Client: The target is Aminopeptidase N from Enterobacterales, possibly a single domain of it: MAELFDIIDPIAIAEVREALTRTLATELADELLAIYNANYQSEYRVEHEDIAKRTLRNACLRFLAFGETHLADVLVSKQFHEANNMTDALAALSAAVAAQLPCSDALMQEYDDKWHQNGLVMDKWFILQATSPAANVLETVRGLLQHRSFTMSNPNRIRSLIGAFAGSNPAAFHAEDGSGYLFLVEMLTDLNSRNPQVASRLIEPLIRLKRYDAKRQEKMRAALEQLKGLENLSGDLYEKITKALA
The starting binder, which serves as the first template: SDDDDDDFFLSSKDLKGIKRKILKWLKLMSKAYDIDIEELDEIDDDDDDDDISFEKLLELLKKLKKKLSDEDEDYRAIKIALNILERRLRRARR

In silico complex, binder last:
């Protein structure tokens, strides 16, 4: 079957999506705020209708976070601090990070301080750190390998930090200087011996090289060739790498 | 000025302007989220003489909304925007 090819520009996609979101947030601000307020619930319930209202309210908050900064910062901070459930707290935190609000760093620190001893709860926090639109996200992710709640011995931690960066932050993973690919090579080199099954899943963003421009493909090929040379390379990784390089 | 006259004038001019703005947004959303809708590619949104029908524009809104997954936070947000734009379109029709 002939493959259908569209050349993906992940940085351009991220730029267009952010610009669209910020413009829509401004244009639709009155309606978004009205819907947000109309779906407030003072008590946490898990009925179907309550979940739908919570989902709608939190979708509005995500848009409002990209609107006027003062209102966005107030709404997000207020929801985070007043939340009586993790869904609303995480929705506020996610909106703060996505829109790069002034409150973002403080709220992320408060969450870490409160939850650092609960690895499952911190998985969400790692995902938010790894998928941040901040220019320094890779530097942050590298530092978080030493975070008190992170361990290379836990597959969920690996997926939430390393997996989320490589698979759910394409603008940063596909940085033009190849730094995202180099980072993934470093992680896969360690994981190849430690947990080859996790490594086999984490390599997926790198083996899709044919979707990208020639300069990115060249860097992705170099990364795959480096991995191919590993001693005791797992069978699953070897198969995926050799197929991608063909 | 008279509220009735303002409502009539605004309704006529607002509808054409609202339709053009919504069409522009649909094209940007389609491009930003890589959703292929052939009818959007064929419509020239810069042409003042092209007055897309209410029904066709509503159809495009619904088609784009159906192609967005409910599981992604960003797609859910775009669906909310599409719902708001649909309400503006229906309100302007009246």
């Amino acid at each position: 079957m002939a493959e259908l090819f569209d050349i993906i520009d992940p940085i351009a996609i991220a730029e267009v999506r952010e610009a669209l979101t910020r413009t829509l947030a401004t244009e639709l601000a009155d309606e978004l705020l009205a819907i947000y307020n109309a779906n407030y619930q003072s008590e946490y319930r898990v009925e179907h209708e309550d979940i739908a209202k919570r989902t709608l309210r939190n979708a509005c908050l995500r848009f409002l976070a990209f609107g006027e900064t003062h209102l966005a910062d107030v709404l997000v901070s207020k929801q985070f601090h007043e939340a009586n459930n993790m869904t609303d707290a995480l929705a506020a935190l996610s909106a703060a990070v996505a829109a790069q609000l002034p409150c973002s760093d403080a709220l992320m620190q408060e969450y870490d301080d409160k939850w650092h001893q609960n690895g499952l709860v911190m998985d969400k926090w790692f995902i938010l750190q790894a998928t941040s639109p901040a220019a320094n996200v890779l530097e942050t992710v590298r530092g978080l390998l030493q975070h008190r709640s992170f361990t290379m011995s836990n597959p969920n931690r690996i997926r939430s930090l390393i997996g989320a960066f490589a698979g759910s932050n394409p603008a940063a993973f596909h940085a033009e200087d190849g730094s995202g690919y180099l980072f993934l090579v470093e992680m896969l080199t360690d994981l190849n011996s430690r947990n080859p099954q996790v490594a086999s899943r984490l390599i997926e963003p790198l083996i899709r090289l044919k979707r990208y421009d020639a300069k990115r493909q060249e860097k992705m090929r170099a990364a795959l060739e480096q991995l191919k040379g590993l001693e005791n390379l797992s069978g699953d990784l070897y198969e995926k790498i050799t197929k991608a390089l063909a | 000025s008279d509220d009735d006259d303002d409502d009539f004038f605004l309704s006529s001019k607002d509808l054409k302007g609202i339709k053009r703005k919504i069409l522009k947004w649909l094209k940007l959303m389609s491009k930003a989220y890589d959703i292929d809708i052939e009818e959007l590619d064929e419509i020239d949104d810069d042409d003042d003489d092209d007055d897309i029908s209410f029904e066709k524009l509503l159809e495009l809104l619904k088609k784009l909304k159906k192609k967005l997954s409910d599981e992604d936070e960003d797609y859910r947000a775009i669906k909310i925007a599409l719902n708001i734009l649909e309400r503006r379109l229906r309100r302007a029709r009246r």
Every structure and every effect discussed here is computed by a structure prediction model, and none has been confirmed by experiment.
Consider D74G together with R88E, both on the binder's helix 5. Does the pair raise, lower, or preserve binding to the target?

Consultant: It lowers it, by a large predicted margin, so the template stays as it is. In the template, D74 forms a salt bridge with the target's R62, and R88 forms salt bridges with the target's E27 and E31 plus a hydrogen bond to the backbone of E27. The model finds no reliable pose for the variant. A likely reason is charge: G74 has none to offer R62, and E88 would bring a negative charge to two glutamates. The pair doesn't show which change costs more.

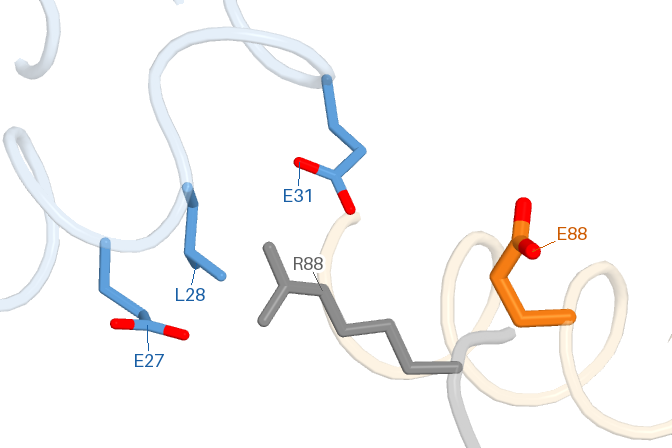
R88E beside the target's E27, L28 and E31, with the variant laid onto the earlier design's pose; the old side chain is gray, the new one orange and the target's residues blue. In every panel, a dashed line is a polar contact in that particular model; the discussion ignores those that don't recur across predictions.

Client: Does W25F, on helix 2 of the binder, strengthen how the binder holds onto the target?

Consultant: No, binding is predicted to get much weaker, and the template is kept. W25 lies against the target's L20, T23 and L24. With F25 the model can't settle on a pose, so there are no new contacts to compare. Phenylalanine is still aromatic but smaller, so lost coverage of that patch is a reasonable inference for this template.

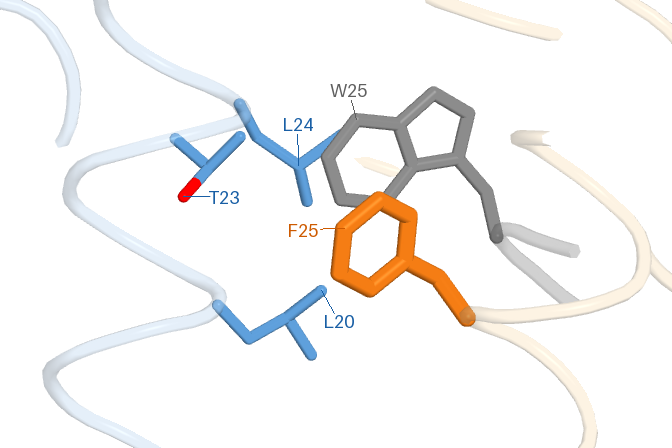
W25F near the target's L20, T23 and L24, with the variant laid onto the earlier design's pose.

Client: Quick sanity check on D74A, by itself: gain, loss, or wash?

Consultant: A predicted loss, plain rather than large, and the template doesn't change. The salt bridge from D74 to the target's R62 disappears, and A74 only just reaches the target's R17. The binder shifts: M29 trades L24 for V16, A32 gives up its backbone hydrogen bond to R17 and meets A12, Y33 gains I13, and I80 loses L56. The simplest inference is that alanine, having no charge, can't replace the aspartate's pairing with an arginine.

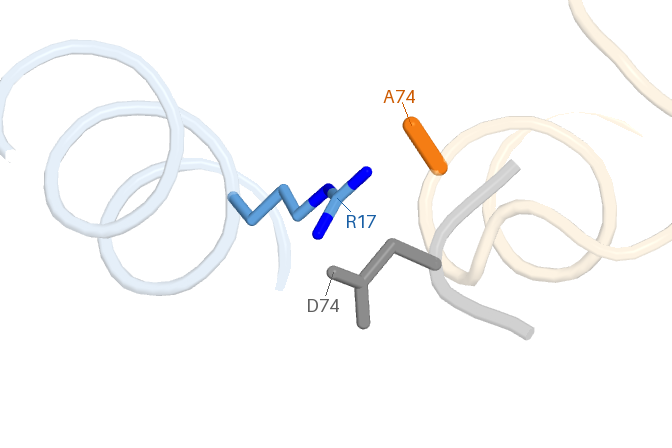
D74A near the target's R17, with the old binder laid onto the new pose.

Client: Is binding impaired by E73R plus R88E, both on helix 5?

Consultant: Yes, severely impaired by prediction, and the template stands. E73 packs on the target's R62, forms a salt bridge with it and hydrogen-bonds to S94, while R88 pairs with E27 and E31. The variant has no dependable pose. Both substitutions reverse a charge, so each would probably set like against like, R73 facing R62 and E88 facing the glutamates. Their separate costs can't be read from this candidate.

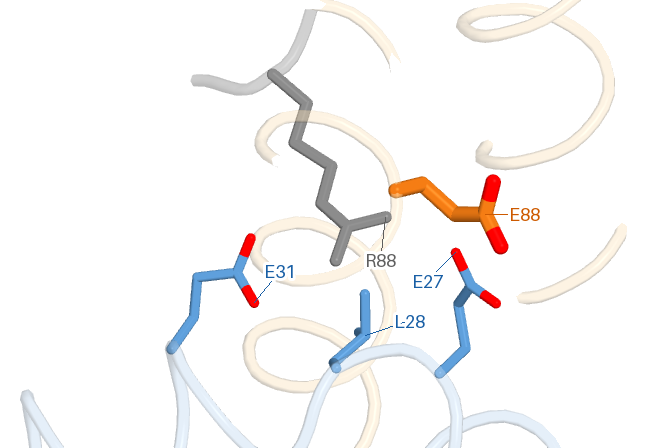
R88E beside the target's E27, L28 and E31, with the variant laid onto the earlier design's pose.

Client: Consider L28K on helix 2 with E73P on helix 5. Does this raise, lower, or preserve binding to the target?

Consultant: It lowers it, again by a large predicted margin, so the same template goes forward. L28 makes only slight contact with the target's L20, whereas E73 holds R62 and S94. No trustworthy pose emerges for the pair. Proline tends to disrupt a helix and also removes the acid that meets R62, which makes it a plausible culprit, but L28K was never separated from it.

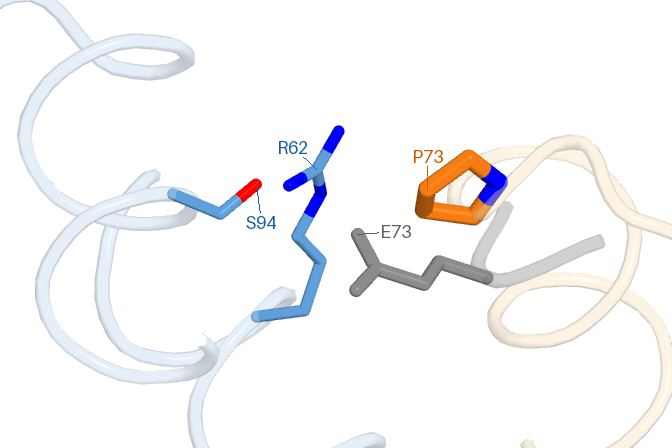
E73P near the target's R62 and S94.

Client: Does I78N with I80Q, on helix 5, strengthen how the binder holds onto the target?

Consultant: No, binding is predicted to become far weaker, and the template is unchanged. I78 packs on the target's F63 and I80 on its L56. With N78 and Q80 the model doesn't commit to a pose. Both replacements are polar where the target offers nonpolar side chains, a likely mismatch, though the two effects remain entangled.

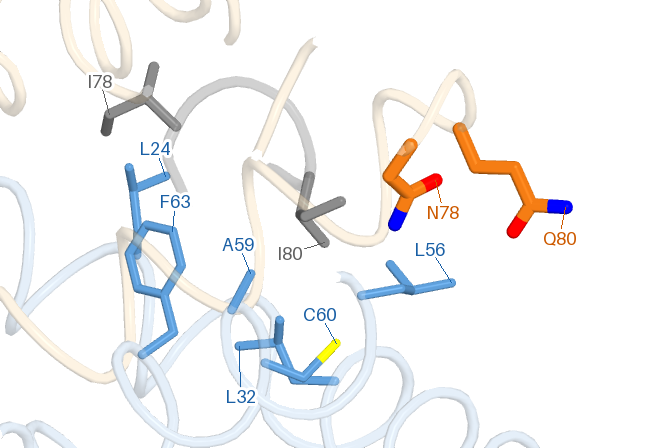
I78N and I80Q near the target's L24, L32, L56, A59, C60 and F63, with the variant laid onto the earlier design's pose.

Client: Quick sanity check on A77L with R88N, both on helix 5: gain, loss, or wash?

Consultant: Loss, and a large one by prediction; the template holds. A77 rests on the target's F63. L77 keeps that contact and adds L20 and T21, but N88 has only a marginal touch on L28 in place of the salt bridges to E27 and E31. The binder also adopts a different pose. Since asparagine is uncharged, losing those salt bridges may outweigh the extra nonpolar contact, but the pair can't prove it.

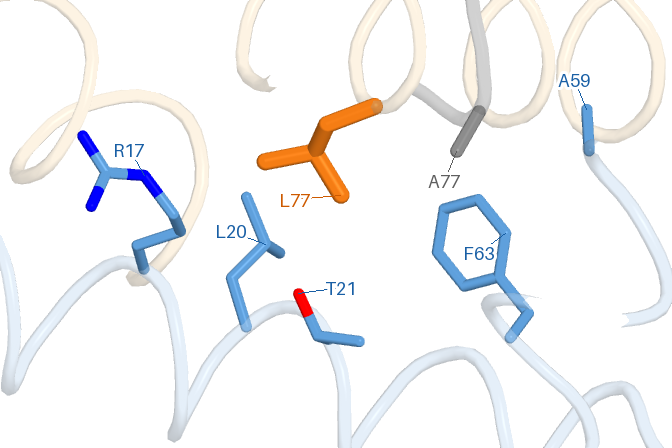
A77L near the target's R17, L20, T21, A59 and F63.

Client: Is binding impaired by I84D, on helix 5?

Consultant: Yes, greatly impaired in the prediction, so the template remains. I84 packs on the target's L28, E31, L32 and I35. D84 leaves the model without a convincing pose. As the only substitution here, it carries the whole effect: a charged side chain probably suits neither the nonpolar residues nor nearby E31, which is also acidic.

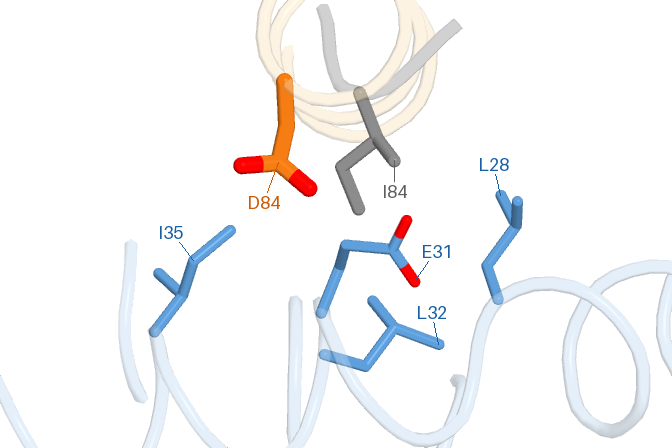
I84D near the target's L28, E31, L32 and I35, with the variant laid onto the earlier design's pose.

Client: Consider W25V on helix 2 with A77M on helix 5. Does it raise, lower, or preserve binding to the target?

Consultant: It preserves it, roughly, by prediction, and the template is not replaced. V25 keeps the target's L24 but drops L20 and T23. M77 touches A59 and R62 as well as F63. Elsewhere, Y33 gains L20, A81 gains L24 and L85 gains L28, while the salt bridges from D74 to R62 and from R88 to E27 vanish. Gains and losses may simply offset one another; the contacts don't assign a share to either substitution.

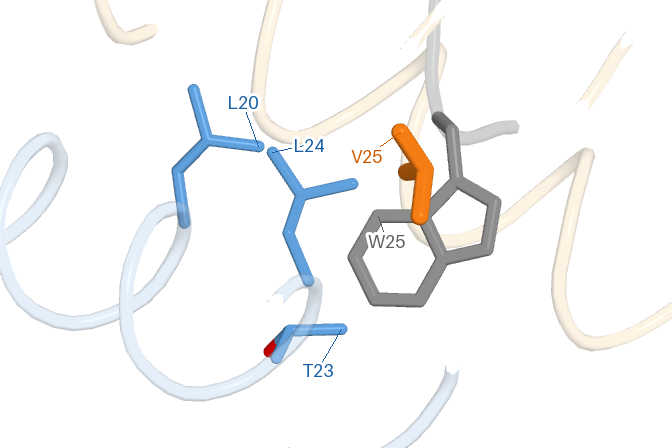
W25V near the target's L20, T23 and L24.

Client: Does R88D alone strengthen how the binder holds onto the target?

Consultant: No, it is predicted to weaken binding greatly, and the template stays put. R88's salt bridges to the target's E27 and E31 are gone, along with its hydrogen bond to the backbone of E27. D88 instead lies close to E31, negative beside negative. W25 gains contact with E27, which evidently doesn't compensate. Repulsion in place of attraction is the natural inference, and here no second substitution confuses it.

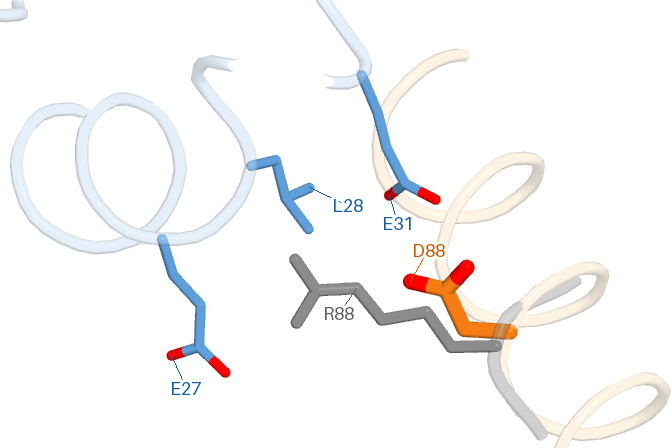
R88D beside the target's E27, L28 and E31.

Client: Quick sanity check on L85Y, on helix 5: gain, loss, or wash?

Consultant: Loss, a plain one by prediction, so the template is retained. L85 lightly meets the target's L28; Y85 packs on both L24 and L28. Yet the binder shifts, K21 loses its salt bridge with E27, and W25 moves from T23 and L24 to V16 and R17, while I22 picks up L20. The bulkier ring may be what displaces its neighbours, although the contacts alone don't settle why the result is worse.

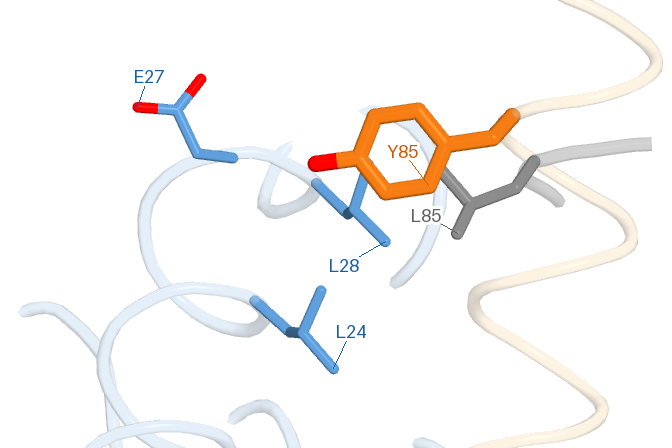
L85Y near the target's L24, E27 and L28.

Client: Is binding impaired by D74N with A81G, both on helix 5?

Consultant: Yes, strongly impaired by prediction, with no change of template. D74 pairs with the target's R62, and A81 packs on F63. No stable pose is predicted for the variant. Asparagine lacks the charge for a salt bridge and glycine has no side chain to pack, so both may contribute, in unknown proportions.

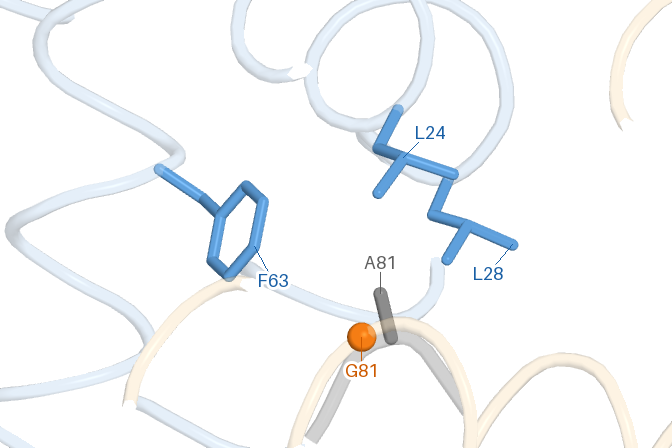
A81G near the target's L24, L28 and F63.

Client: Consider A77M, this time without any partner. Does it raise, lower, or preserve binding to the target?

Consultant: It raises it, by a large predicted margin, and the design carrying M77 becomes the new template. A77 touches only the target's F63; M77 packs on F63 and T21. The pose shifts and I18 gains T23 and L24. There are costs: K21 loses its salt bridge with E27, W25 leaves T23 and L24, and D14 comes near E27, a like charge. A longer nonpolar side chain probably covers F63 better, though one added contact hardly accounts for so large a gain. Set against the earlier pair, this result also suggests that W25V was cancelling a benefit.

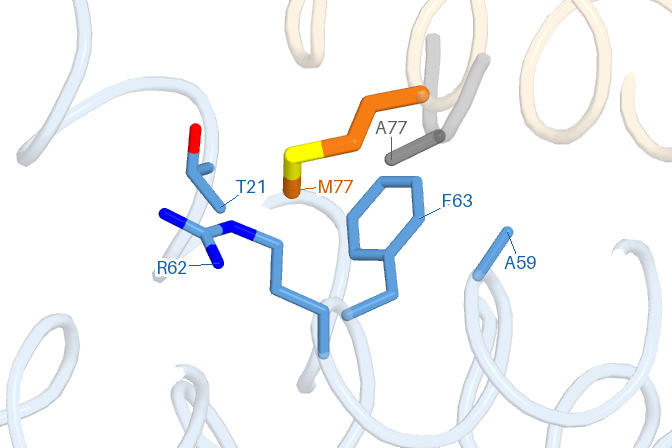
A77M near the target's T21, A59, R62 and F63.

Client: With M77 in the template, does F8L, on helix 1, strengthen how the binder holds onto the target?

Consultant: No, binding is predicted to stay roughly where it was, and the M77 template continues. Neither F8 nor L8 has a lasting contact with the target. The swap exchanges one nonpolar side chain for another away from the interface, which fits the small effect.

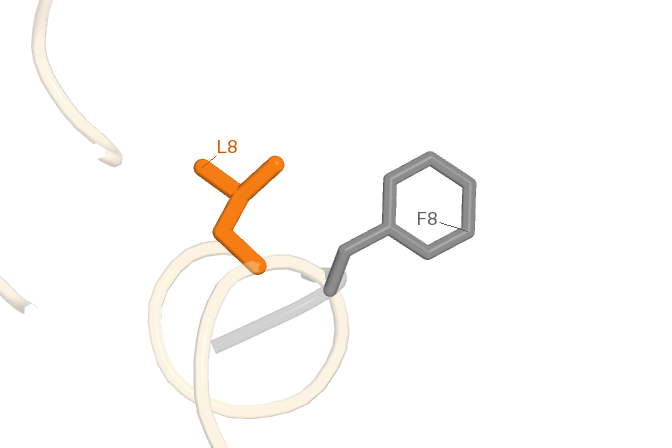
F8L, with no target residue close enough to be drawn.

Client: Quick sanity check on K13S, in a loop of the binder: gain, loss, or wash?

Consultant: A wash by prediction; the template is still the M77 design. Neither K13 nor S13 makes a consistent contact with the target. I18 does lose its packing on the target's L24, but the outcome hardly registers it. The positive charge at 13 seems dispensable, presumably because it meets nothing on the target.

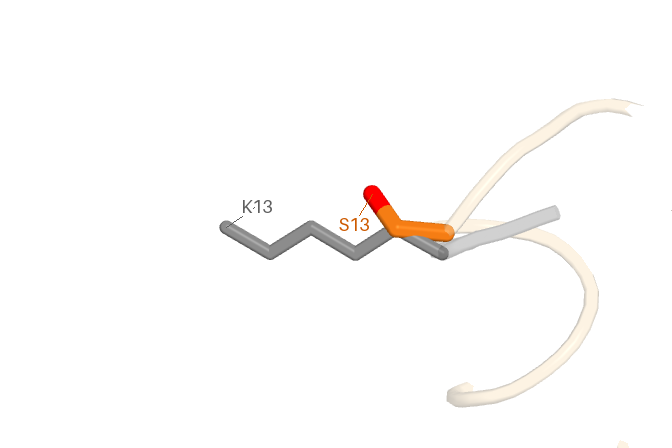
K13S, with no target residue close enough to be drawn.

Client: Is binding impaired by M77E with L85F, both on helix 5?

Consultant: Yes, heavily impaired by prediction, so M77 and L85 stay in the template. E77 actually gains a salt bridge with the target's R62 and packs on A59, R62 and F63, while F85 still packs on L28. I18 gains E27, I78 gains R17, and A32 makes a backbone hydrogen bond to R211. Against that, E73 no longer packs on R62, I80 loses C60 and I84 loses L32. A charge placed against F63 may cost more than the salt bridge returns, but L85F shares the candidate and may share the blame.

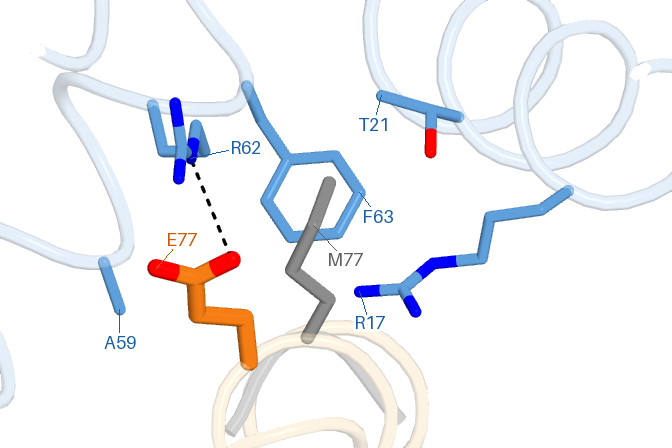
M77E near the target's R17, T21, A59, R62 and F63.

Client: Consider F8L with W25F on the M77 template. Does it raise, lower, or preserve binding to the target?

Consultant: It raises it, plainly, by prediction, and this design becomes the template. L8 still has no steady contact. In the M77 pose, W25 packs on the target's V16, R17 and L20, and F25 keeps all three; I80 also gains F63. The smaller aromatic ring may simply suit this shifted pose better. F8L alone changes little, which points toward W25F, but W25F isn't tested alone on this template.

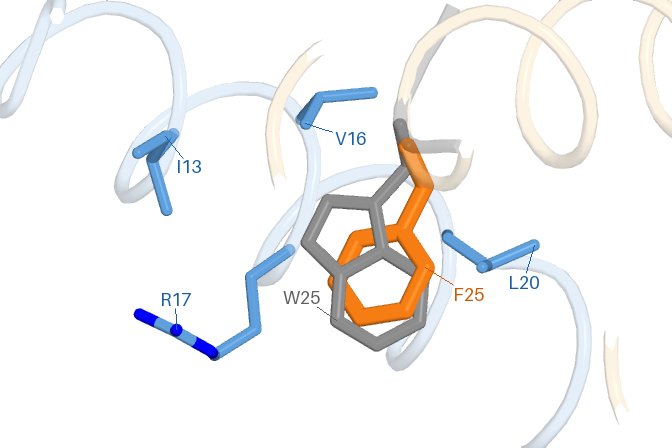
W25F near the target's I13, V16, R17 and L20.

Client: Which design is the best overall, and what does this target want from a binder?

Consultant: The best is that last one, with F8L, W25F and A77M, predicted to bind far more strongly than the starting design: SDDDDDDLFLSSKDLKGIKRKILKFLKLMSKAYDIDIEELDEIDDDDDDDDISFEKLLELLKKLKKKLSDEDEDYRMIKIALNILERRLRRARR

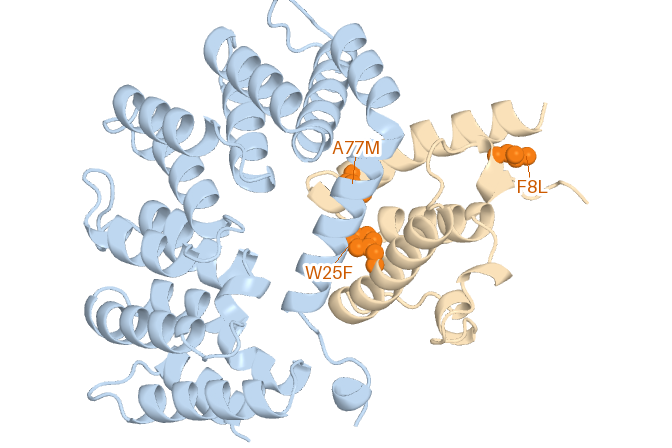
The whole final complex, with the target pale blue, the binder pale orange and the side chains that differ from the start shown as orange spheres.

Consultant: The predictions favor a binder that lays two helices on the target, nonpolar in the middle and charged at the edges. On helix 5, position 77 favors a long, flexible nonpolar side chain against the target's F63: methionine is the clear gain, and glutamate fares badly, albeit alongside L85F. I80 and A81 help cover the same area; polar or missing side chains there appear only in losing pairs. I84 should stay nonpolar against L28, L32 and I35, since aspartate alone is very costly. L85 suits L28, and an aromatic ring there looks unhelpful.

Charge should oppose charge. R88 faces E27 and E31, and an acid there is strongly disfavored even as a lone substitution. D74 is worth keeping: it meets R62 at the start and R17 in the final pose, and alanine alone weakens binding. E73 also pairs with R62, though its replacements were tried only in company.

On helix 2, position 25 wants an aromatic side chain whose size matches the pose: tryptophan beats phenylalanine in the starting design, yet phenylalanine, alongside F8L, does better once M77 is present. Valine appears to be a poor substitute. The final model also places I18, I22 and L28 on the target's nonpolar side chains, a role these trials leave largely untested. Positions 8 and 13 touch nothing and tolerate the changes tried. Above all, avoid acids near E27 and E31, avoid polar groups in the nonpolar center, and recheck a rejected substitution when the pose has moved.